Client: My target is a glycosyltransferase from Clostridium, possibly just one domain of it: MNNIVFLHSSSELYGSDRSLLNLVKNLDKDKFNITVILPEDGPLVDKINRFDNVEVIINELAVLRRKNLSLSGMSQYFIMLIKSIKFINNLIKEKNIDIVYTNT

The starting minibinder is: DPDDEEAAAVFARLINLYFAKKGIRAIQNPPDFDPDPDNPSFFASAYEYRPDGTARPPKEPLRLKN

Here is the predicted structure of the unmutated complex.
Amino acid sequence: MNNIVFLHSSSELYGSDRSLLNLVKNLDKDKFNITVILPEDGPLVDKINRFDNVEVIINELAVLRRKNLSLSGMSQYFIMLIKSIKFINNLIKEKNIDIVYTNT
Amino acid sequence: DPDDEEAAAVFARLINLYFAKKGIRAIQNPPDFDPDPDNPSFFASAYEYRPDGTARPPKEPLRLKN
Repeated sequence: MNNIVFLHSSSELYGSDRSLLNLVKNLDKDKFNITVILPEDGPLVDKINRFDNVEVIINELAVLRRKNLSLSGMSQYFIMLIKSIKFINNLIKEKNIDIVYTNT
Repeated sequence: DPDDEEAAAVFARLINLYFAKKGIRAIQNPPDFDPDPDNPSFFASAYEYRPDGTARPPKEPLRLKN
């Protein structure tokens, strides 16, 4: 059994959102426990929640985007990066994650 | 828009490098990925980061259905 977490930057239904949906749909549920981290609620969350082998977690720390850097400077970016790493590290330990997959 | 895309790409690279160094498999799809939703082979084009910061196709790719 492989424990995989997907990090994705949007909860819409455009190109890369649909790529993620296809990934989740086609991964062998007998081989994978799937967690998907999305930054906000949206129609992608509803689509993914239809799969009973997938857990969705909503957390803005799933990805660091320019809008998350409303304060200027490298220190703001670095602080947010550390927070994101801590969040993902805790998730890895809690769920025994084997694979971190960044879907961009 | 280009600045936002660059920030996200830097974030992804740093995250992948960090977890690759910790011994977690760190996989990323390519930046201009445009999948055919009816073709599940897109895992074959993904990249796995190594602890030295290089990224290559995974030695053991994630399988979709057989």

Consultant: Every structure and binding outcome we discuss comes from computation, with nothing measured.

Client: The first candidate puts Phe33→Tyr, Phe42→Tyr and Phe43→Trp into the binder. Is binding up, down or flat?

Consultant: Flat, by prediction. Tyr33 only grazes target Ser19, and Tyr42 loosens its hold on target Leu23. Trp43 keeps Leu23 but loses target Tyr101. The larger rings seem to add little, so the starting design remains the baseline.

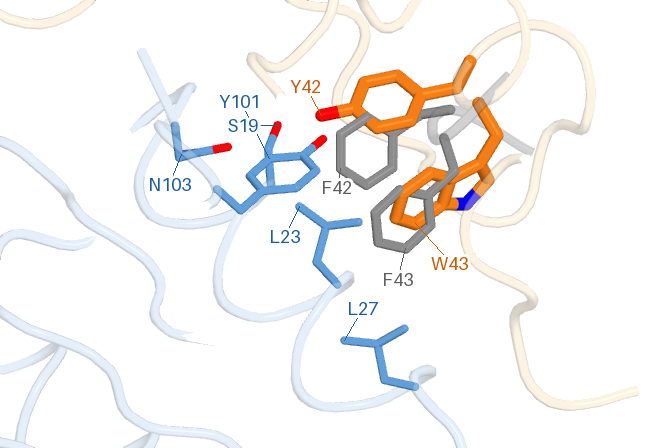
Binder Phe43→Trp and Phe42→Tyr near target Leu23 and Tyr101, with old side chains gray, new ones orange and target residues blue. Only one of the repeated predictions is pictured each time, with dashes for its possible hydrogen bonds; the discussion ignores those that don't recur across predictions.

Client: Do Phe11→Gln, Ile24→Phe and Phe43→Trp strengthen binding?

Consultant: No, predicted binding weakens. Phe11, in the first helix, fills a largely hydrophobic pocket lined by target Ala62, Val63, Leu64, Leu81 and Ser84. Glutamine makes hydrogen bonds there but loses Leu81 and Ser84, probably a poor trade. Phe24 still meets target Ile92, and Trp43 adds target Leu27.

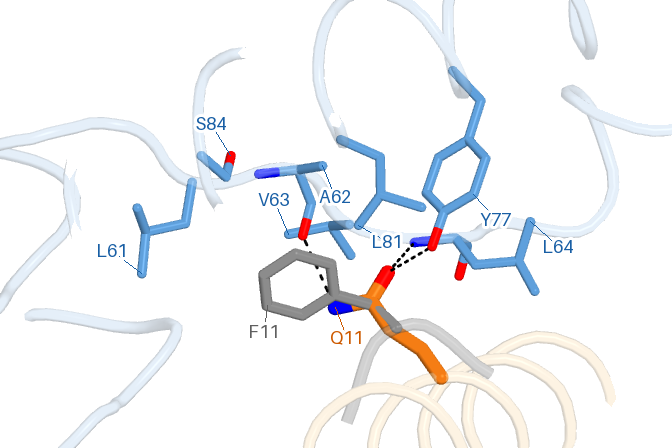
Binder Phe11→Gln among target Ala62, Val63, Leu64 and Tyr77.

Client: Assume Ile24→Leu and Pro58→Leu are introduced. Is binding predicted to drop?

Consultant: No, it's predicted to stay level, so neither is kept. Leu24, in the loop before the binder's strand, reaches target Ile97 and Asp98 as well as Ile92. Position 58 has no stable contact either way.

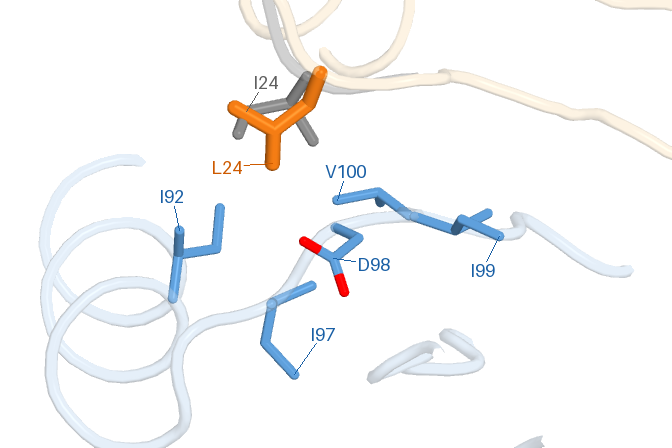
Binder Ile24→Leu beside target Ile92, Ile97 and Asp98.

Client: Would a candidate with Asp38→Thr and Phe43→Trp beat the baseline?

Consultant: Most likely, yes, and that prediction makes it the new baseline. Trp43, in the second helix, retains target Leu23 and Tyr101. Thr38 only brushes target Asn26, but neighboring binder Pro37 now rests against target Asn22, Leu23 and Asn26. The loop may sit better, though neither mutation is isolated.

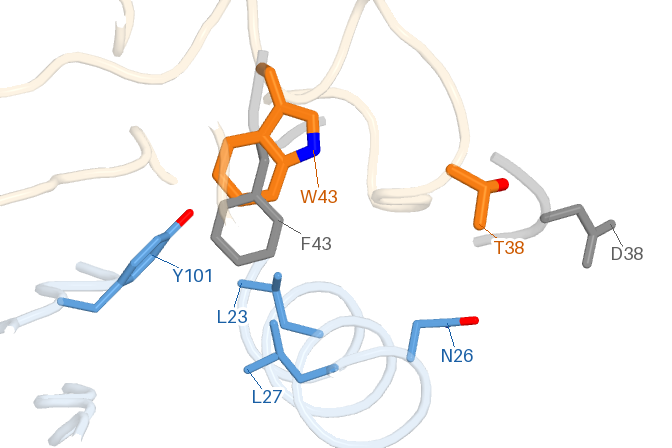
Binder Phe43→Trp and Asp38→Thr near target Leu23, Asn26 and Tyr101.

Client: With Asp36→Glu and Lys65→Glu, is binding up, down or flat?

Consultant: Down, in the model. Lys65, in the binder's tail, hydrogen-bonds to the backbone of target Lys25 and Asn26 and lies against target Asp28. Glutamate loses those bonds and brings negative charge beside Asp28, which likely repels it. Position 36 makes no lasting contact before or after.

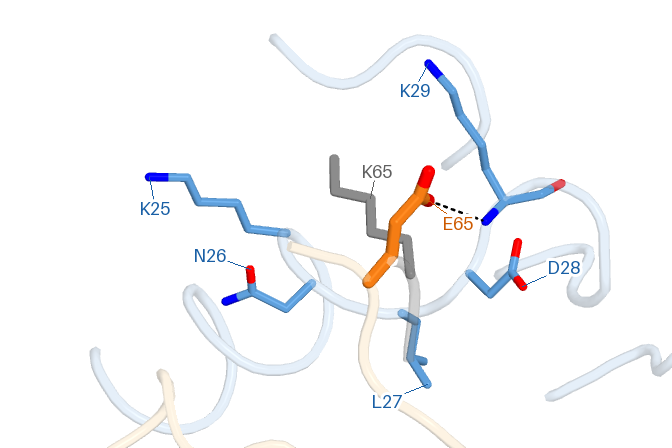
Binder Lys65→Glu near target Lys25, Asn26 and Asp28.

Client: Do Leu14→Ile and Ile27→Phe make binding stronger?

Consultant: No, it's computed to be weaker. Ile14 still touches target Leu81. Phe27 keeps the strand's backbone bonds to target Val100 and Thr102 and its packing against Ile99 and Tyr101. Binder Phe11 loses target Leu64, but the mutated residues' own contacts don't explain the decline.

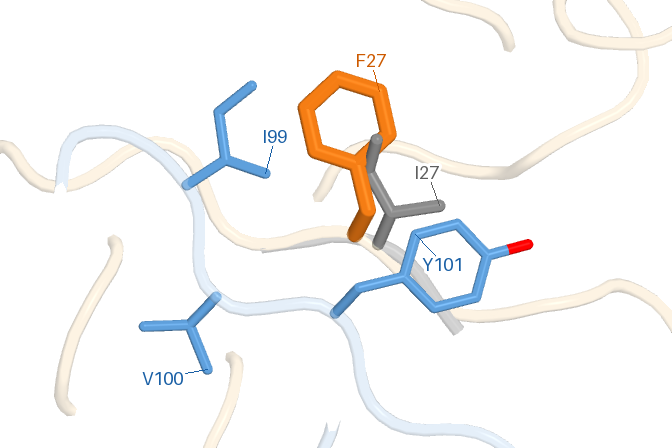
Binder Ile27→Phe beside target Ile99, Val100 and Tyr101.

Client: Suppose Leu14→Gly, Arg25→Tyr and Pro31→Met go in. Is a drop predicted?

Consultant: Yes, a large one. Gly14 gives up target Leu81, and glycine tends to destabilize helices. Tyr25 keeps the strand's backbone bond to target Val100 but loses the one to Asp98. Met31 trades packing against target Thr104 for glancing contacts. Any of these could contribute.

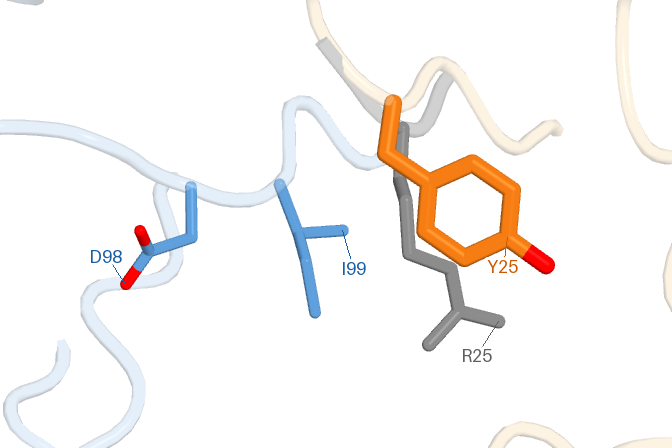
Binder Arg25→Tyr beside target Asp98 and Ile99.

Client: If we built Phe11→Tyr, Asn16→Ala and Arg63→Pro, would that beat the baseline?

Consultant: Most likely, yes; the predictions favor it, and it becomes the baseline. Tyr11 preserves the ring's packing and adds hydrogen bonds to target Ser84 and the backbone of Leu61. Pro63 removes a positive charge near target Lys31, nestles against Lys31 and Phe32, and forms a backbone bond with Asp28. Either could outweigh Ala16 losing its bond to target Thr102.

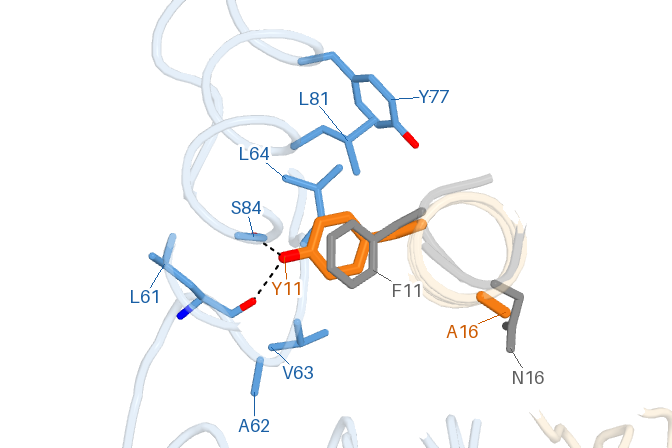
Binder Phe11→Tyr and Asn16→Ala, with target Leu61, Val63, Leu81 and Ser84.

Client: Is binding up, down or flat after Pro37→His and Leu64→Phe?

Consultant: Down, as modelled. His37 loses proline's packing against target Asn22, Leu23 and Asn26. In the tail, Phe64 adds target Leu23 to Asn26 and Leu27, but binder Lys65 loses its bond to target Lys25. Both loop and tail may fit less snugly.

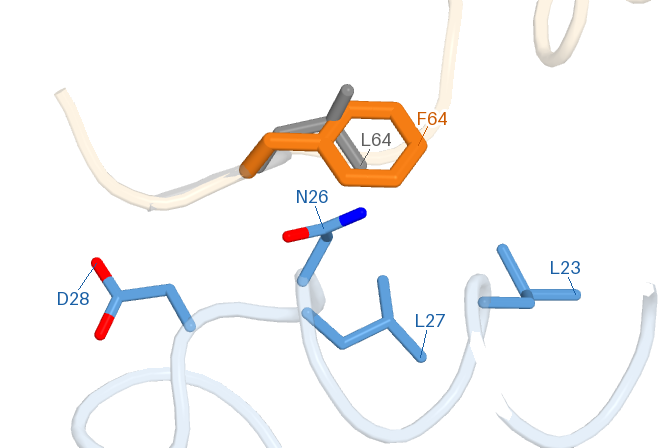
Binder Leu64→Phe near target Leu23, Asn26 and Leu27.

Client: Do Tyr18→Ile and Arg25→Val strengthen the binder's hold?

Consultant: No, the predicted hold is weaker. Ile18 still meets target Ile85, and Val25 preserves both backbone bonds and the contact with target Ile99. Elsewhere, binder Tyr11 loses its bond to target Leu61, but the contacts give no clear cause.

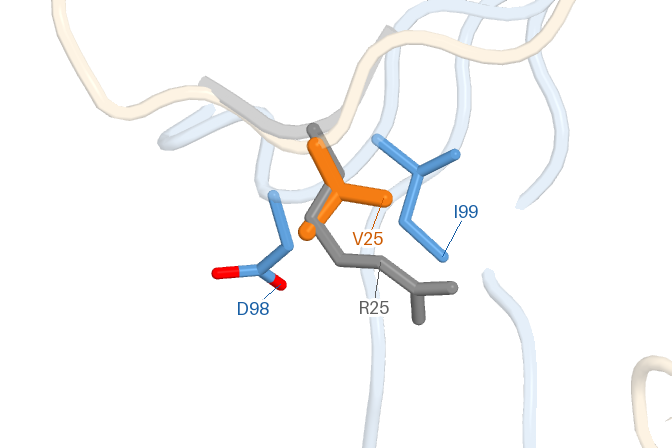
Binder Arg25→Val beside target Asp98 and Ile99.

Client: Assume Asp4→Trp, Ile27→Tyr and Phe42→Ile. Is binding predicted to fall?

Consultant: Yes, sharply. Trp4 leaves the edge of target Arg66 for Ser9, Leu61 and Val63, while binder Tyr11 loses its Leu61 bond, perhaps through crowding. Tyr27 stays paired, but binder Arg25 loses its bond to target Asp98. Ile42 adds target Leu27 and Tyr101, so extra contacts alone guarantee nothing.

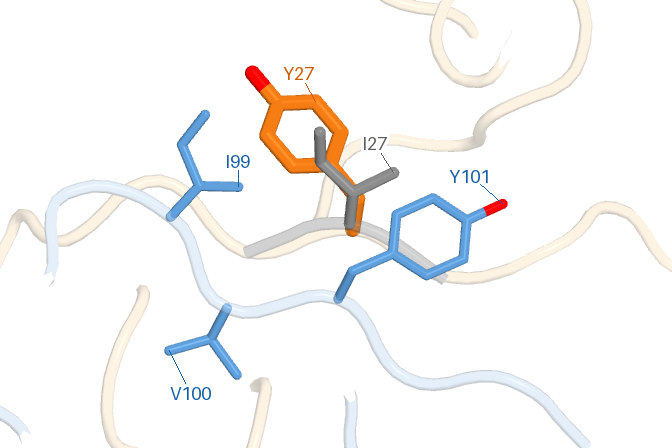
Binder Ile27→Tyr beside target Ile99, Val100 and Tyr101.

Client: Would Ile27→Gly, Leu62→Val and Leu64→Phe outdo the baseline?

Consultant: Probably not; they're predicted to fall short. Gly27 keeps its backbone bonds but has no side chain to cover target Ile99 and Tyr101. The shorter Val62 loses Tyr101 and scarcely reaches target Leu27, while Phe64 loses target Asn26. Thinner hydrophobic packing is a plausible cause.

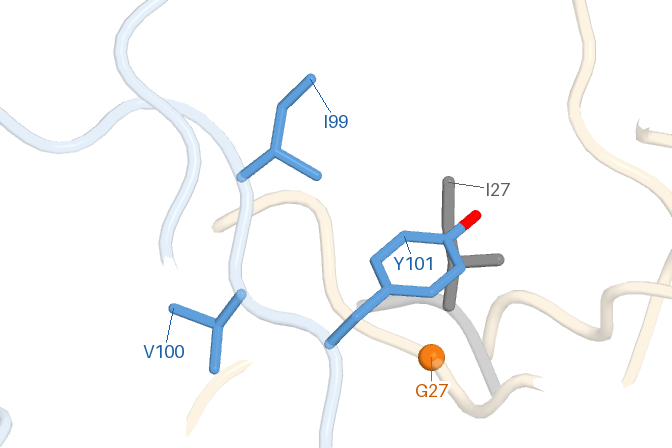
Binder Ile27→Gly beside target Ile99, Val100 and Tyr101.

Client: Up, down or flat with Asp4→Glu and Asp36→Glu?

Consultant: The prediction is flat, and the baseline stands. Both keep their charge and remain peripheral, Glu4 skimming target Arg65 and Arg66, and Glu36 target Asn22. Glu36's apparent harmlessness here points toward Lys65→Glu as the earlier problem.

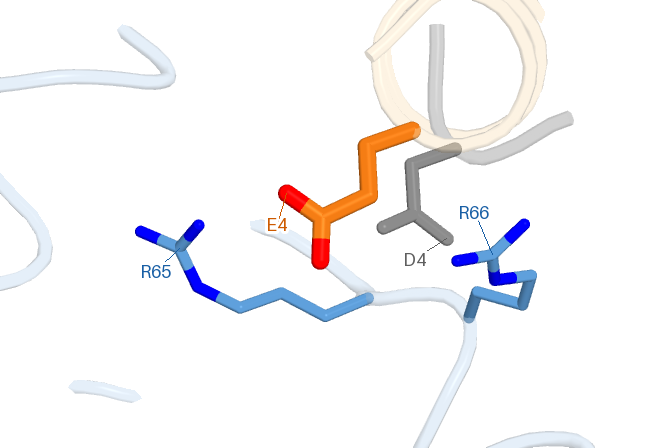
Binder Asp4→Glu near target Arg65 and Arg66.

Client: Do Ile24→Met and Pro37→Met improve binding?

Consultant: No, computed binding gets much weaker. Met24 trades target Ile99 for Ile92, Ile97, Asp98 and Val100. Met37 holds target Asn22 but loses Leu23 and Asn26. As with histidine, the loop may miss proline's compact, rigid ring, though Met24 could share the blame.

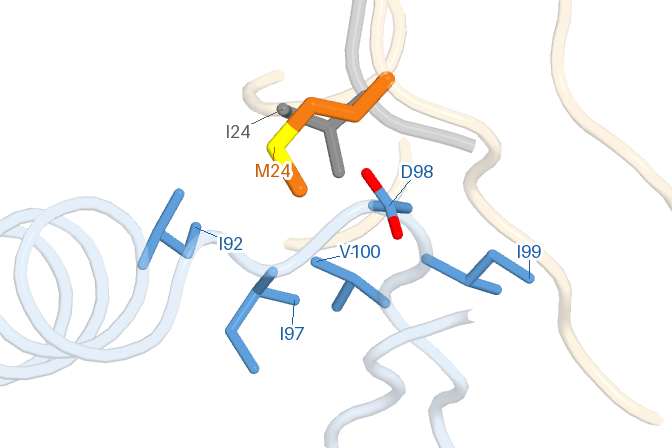
Binder Ile24→Met among target Ile92, Ile97, Asp98 and Val100.

Client: Say Arg25→Lys and Leu64→Phe are introduced. Is binding expected to drop?

Consultant: Yes, it's expected to drop a long way. Lys25 keeps the positive charge yet loses the backbone bond to target Asp98. Phe64 moves off target Asn26 and Leu27 toward Asn2, Phe32 and Ile99. The ring settles differently in each candidate carrying it, hinting at an awkward fit.

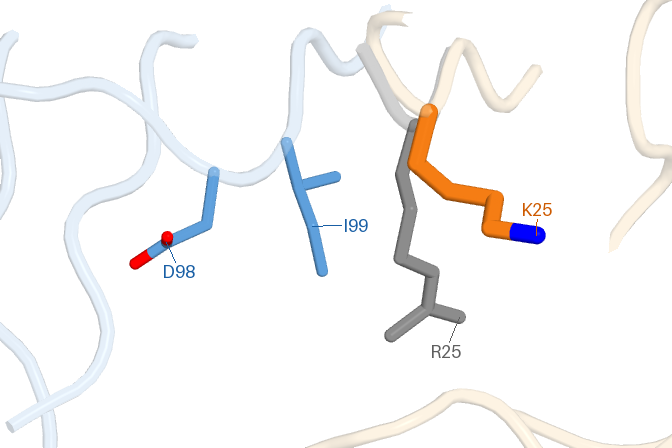
Binder Arg25→Lys beside target Asp98 and Ile99.

Client: Would a variant with Tyr18→Phe, Arg25→Leu and Pro31→Tyr beat the baseline?

Consultant: Probably not; the model puts it behind. Phe18 retains target Ile85, Leu25 retains the strand contacts, and Tyr31 loses only a faint touch on target Thr104. That explains little, although binder Tyr11 loses target Val63, Leu64 and its Leu61 bond.

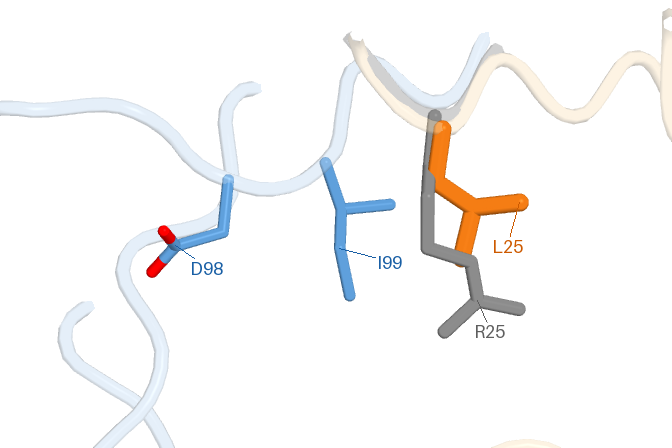
Binder Arg25→Leu beside target Asp98 and Ile99.

Client: After Phe19→Lys, Phe33→Asn and Leu64→Tyr, is binding up, down or flat?

Consultant: Far down in the prediction, and the binder shifts position. Phe19 lies against target Ile88, Asn89 and Ile92; lysine hydrogen-bonds to Asn89 but abandons Ile88, and its charge probably suits this greasy patch poorly. Asn33 swaps packing against target Ser19 for a backbone bond to Asn22. Tyr64 leaves target Asn26 and picks up Asp28 and Phe32.

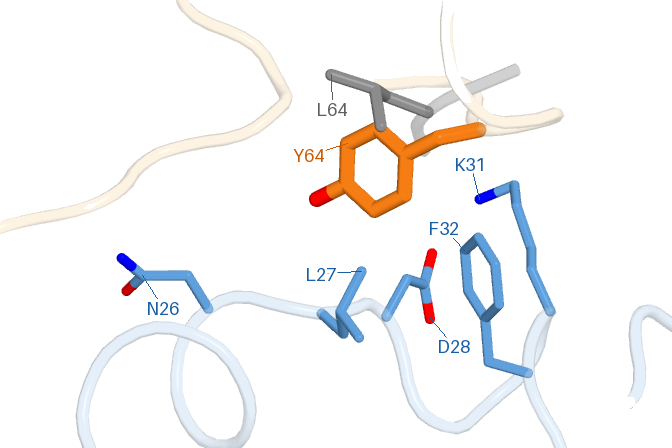
Binder Leu64→Tyr near target Leu27, Asp28 and Phe32, with the old binder overlaid on the new pose.

Client: Do Ile24→Leu, Phe33→Tyr and Pro35→Gly strengthen binding?

Consultant: Yes, predicted binding strengthens, and all three are kept. Leu24 exchanges target Ile99 for Ile92, Ile97 and Asp98. Tyr33 and Gly35 now hydrogen-bond through their backbones to target Ser19, Gly35 keeps the bond to Asn22, and binder Asp32 pairs with target Thr104. Glycine supplies flexibility and a backbone NH that proline lacks, which may help the loop settle. Leu24 and Tyr33 each appeared in level candidates, but on another baseline, so the credit stays uncertain.

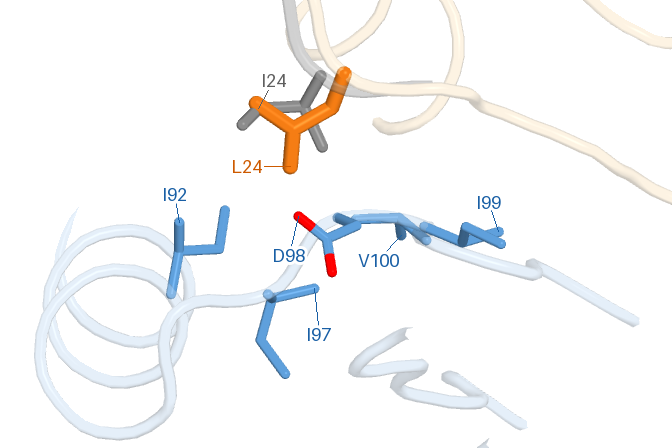
Binder Ile24→Leu among target Ile92, Ile97, Asp98 and Ile99.

Client: Which design comes out best overall?

Consultant: That last candidate, which has a confidently modelled interface and is predicted to bind far better than the start. It carries Phe11→Tyr, Asn16→Ala, Ile24→Leu, Phe33→Tyr, Pro35→Gly, Asp38→Thr, Phe43→Trp and Arg63→Pro: DPDDEEAAAVYARLIALYFAKKGLRAIQNPPDYDGDPTNPSFWASAYEYRPDGTARPPKEPLPLKN

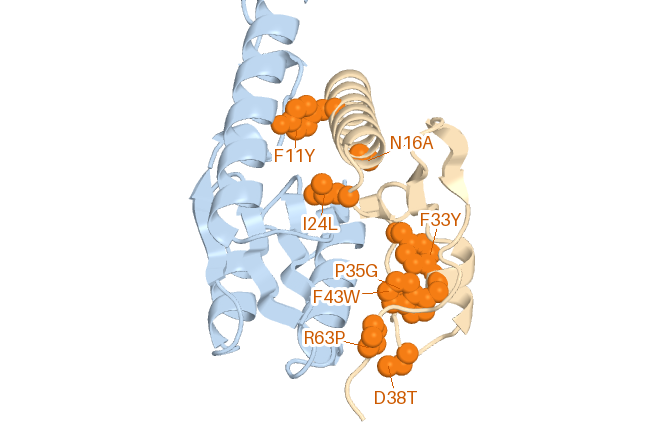
The final complex, with the target pale blue, the binder pale orange and side chains that differ from the start as orange spheres.

Client: So what does this target want from a binder?

Consultant: In the binder's first helix, the predictions favor an aromatic ring at 11, with tyrosine both filling the pocket and bonding to target Leu61 and Ser84. Binder Ile15, Tyr18 and Phe19 provide hydrophobic cover for target Ile85, Ile88 and Ile92, with Leu24 alongside.

The binder's strand pairs with target Asp98 to Thr102 and fares best with Arg25 and Ile27, though the contacts don't show why arginine is preferred. The following loop does well with Gly35 bonding to target Ser19 and Asn22, and with Pro37 joining Phe42 and Trp43 over target Leu23. In the tail, the predictions favor leucines at 62 and 64 against target Leu27, Pro63 beside target Lys31, and Lys65 at target Asn26.

They lean against glutamine at binder position 11, lysine at 19, glycine at 14 or 27, large rings at 27 or 64, replacing Arg25 or Pro37, and a negative charge at 65. Every candidate combines mutations, so each of these preferences is an inference.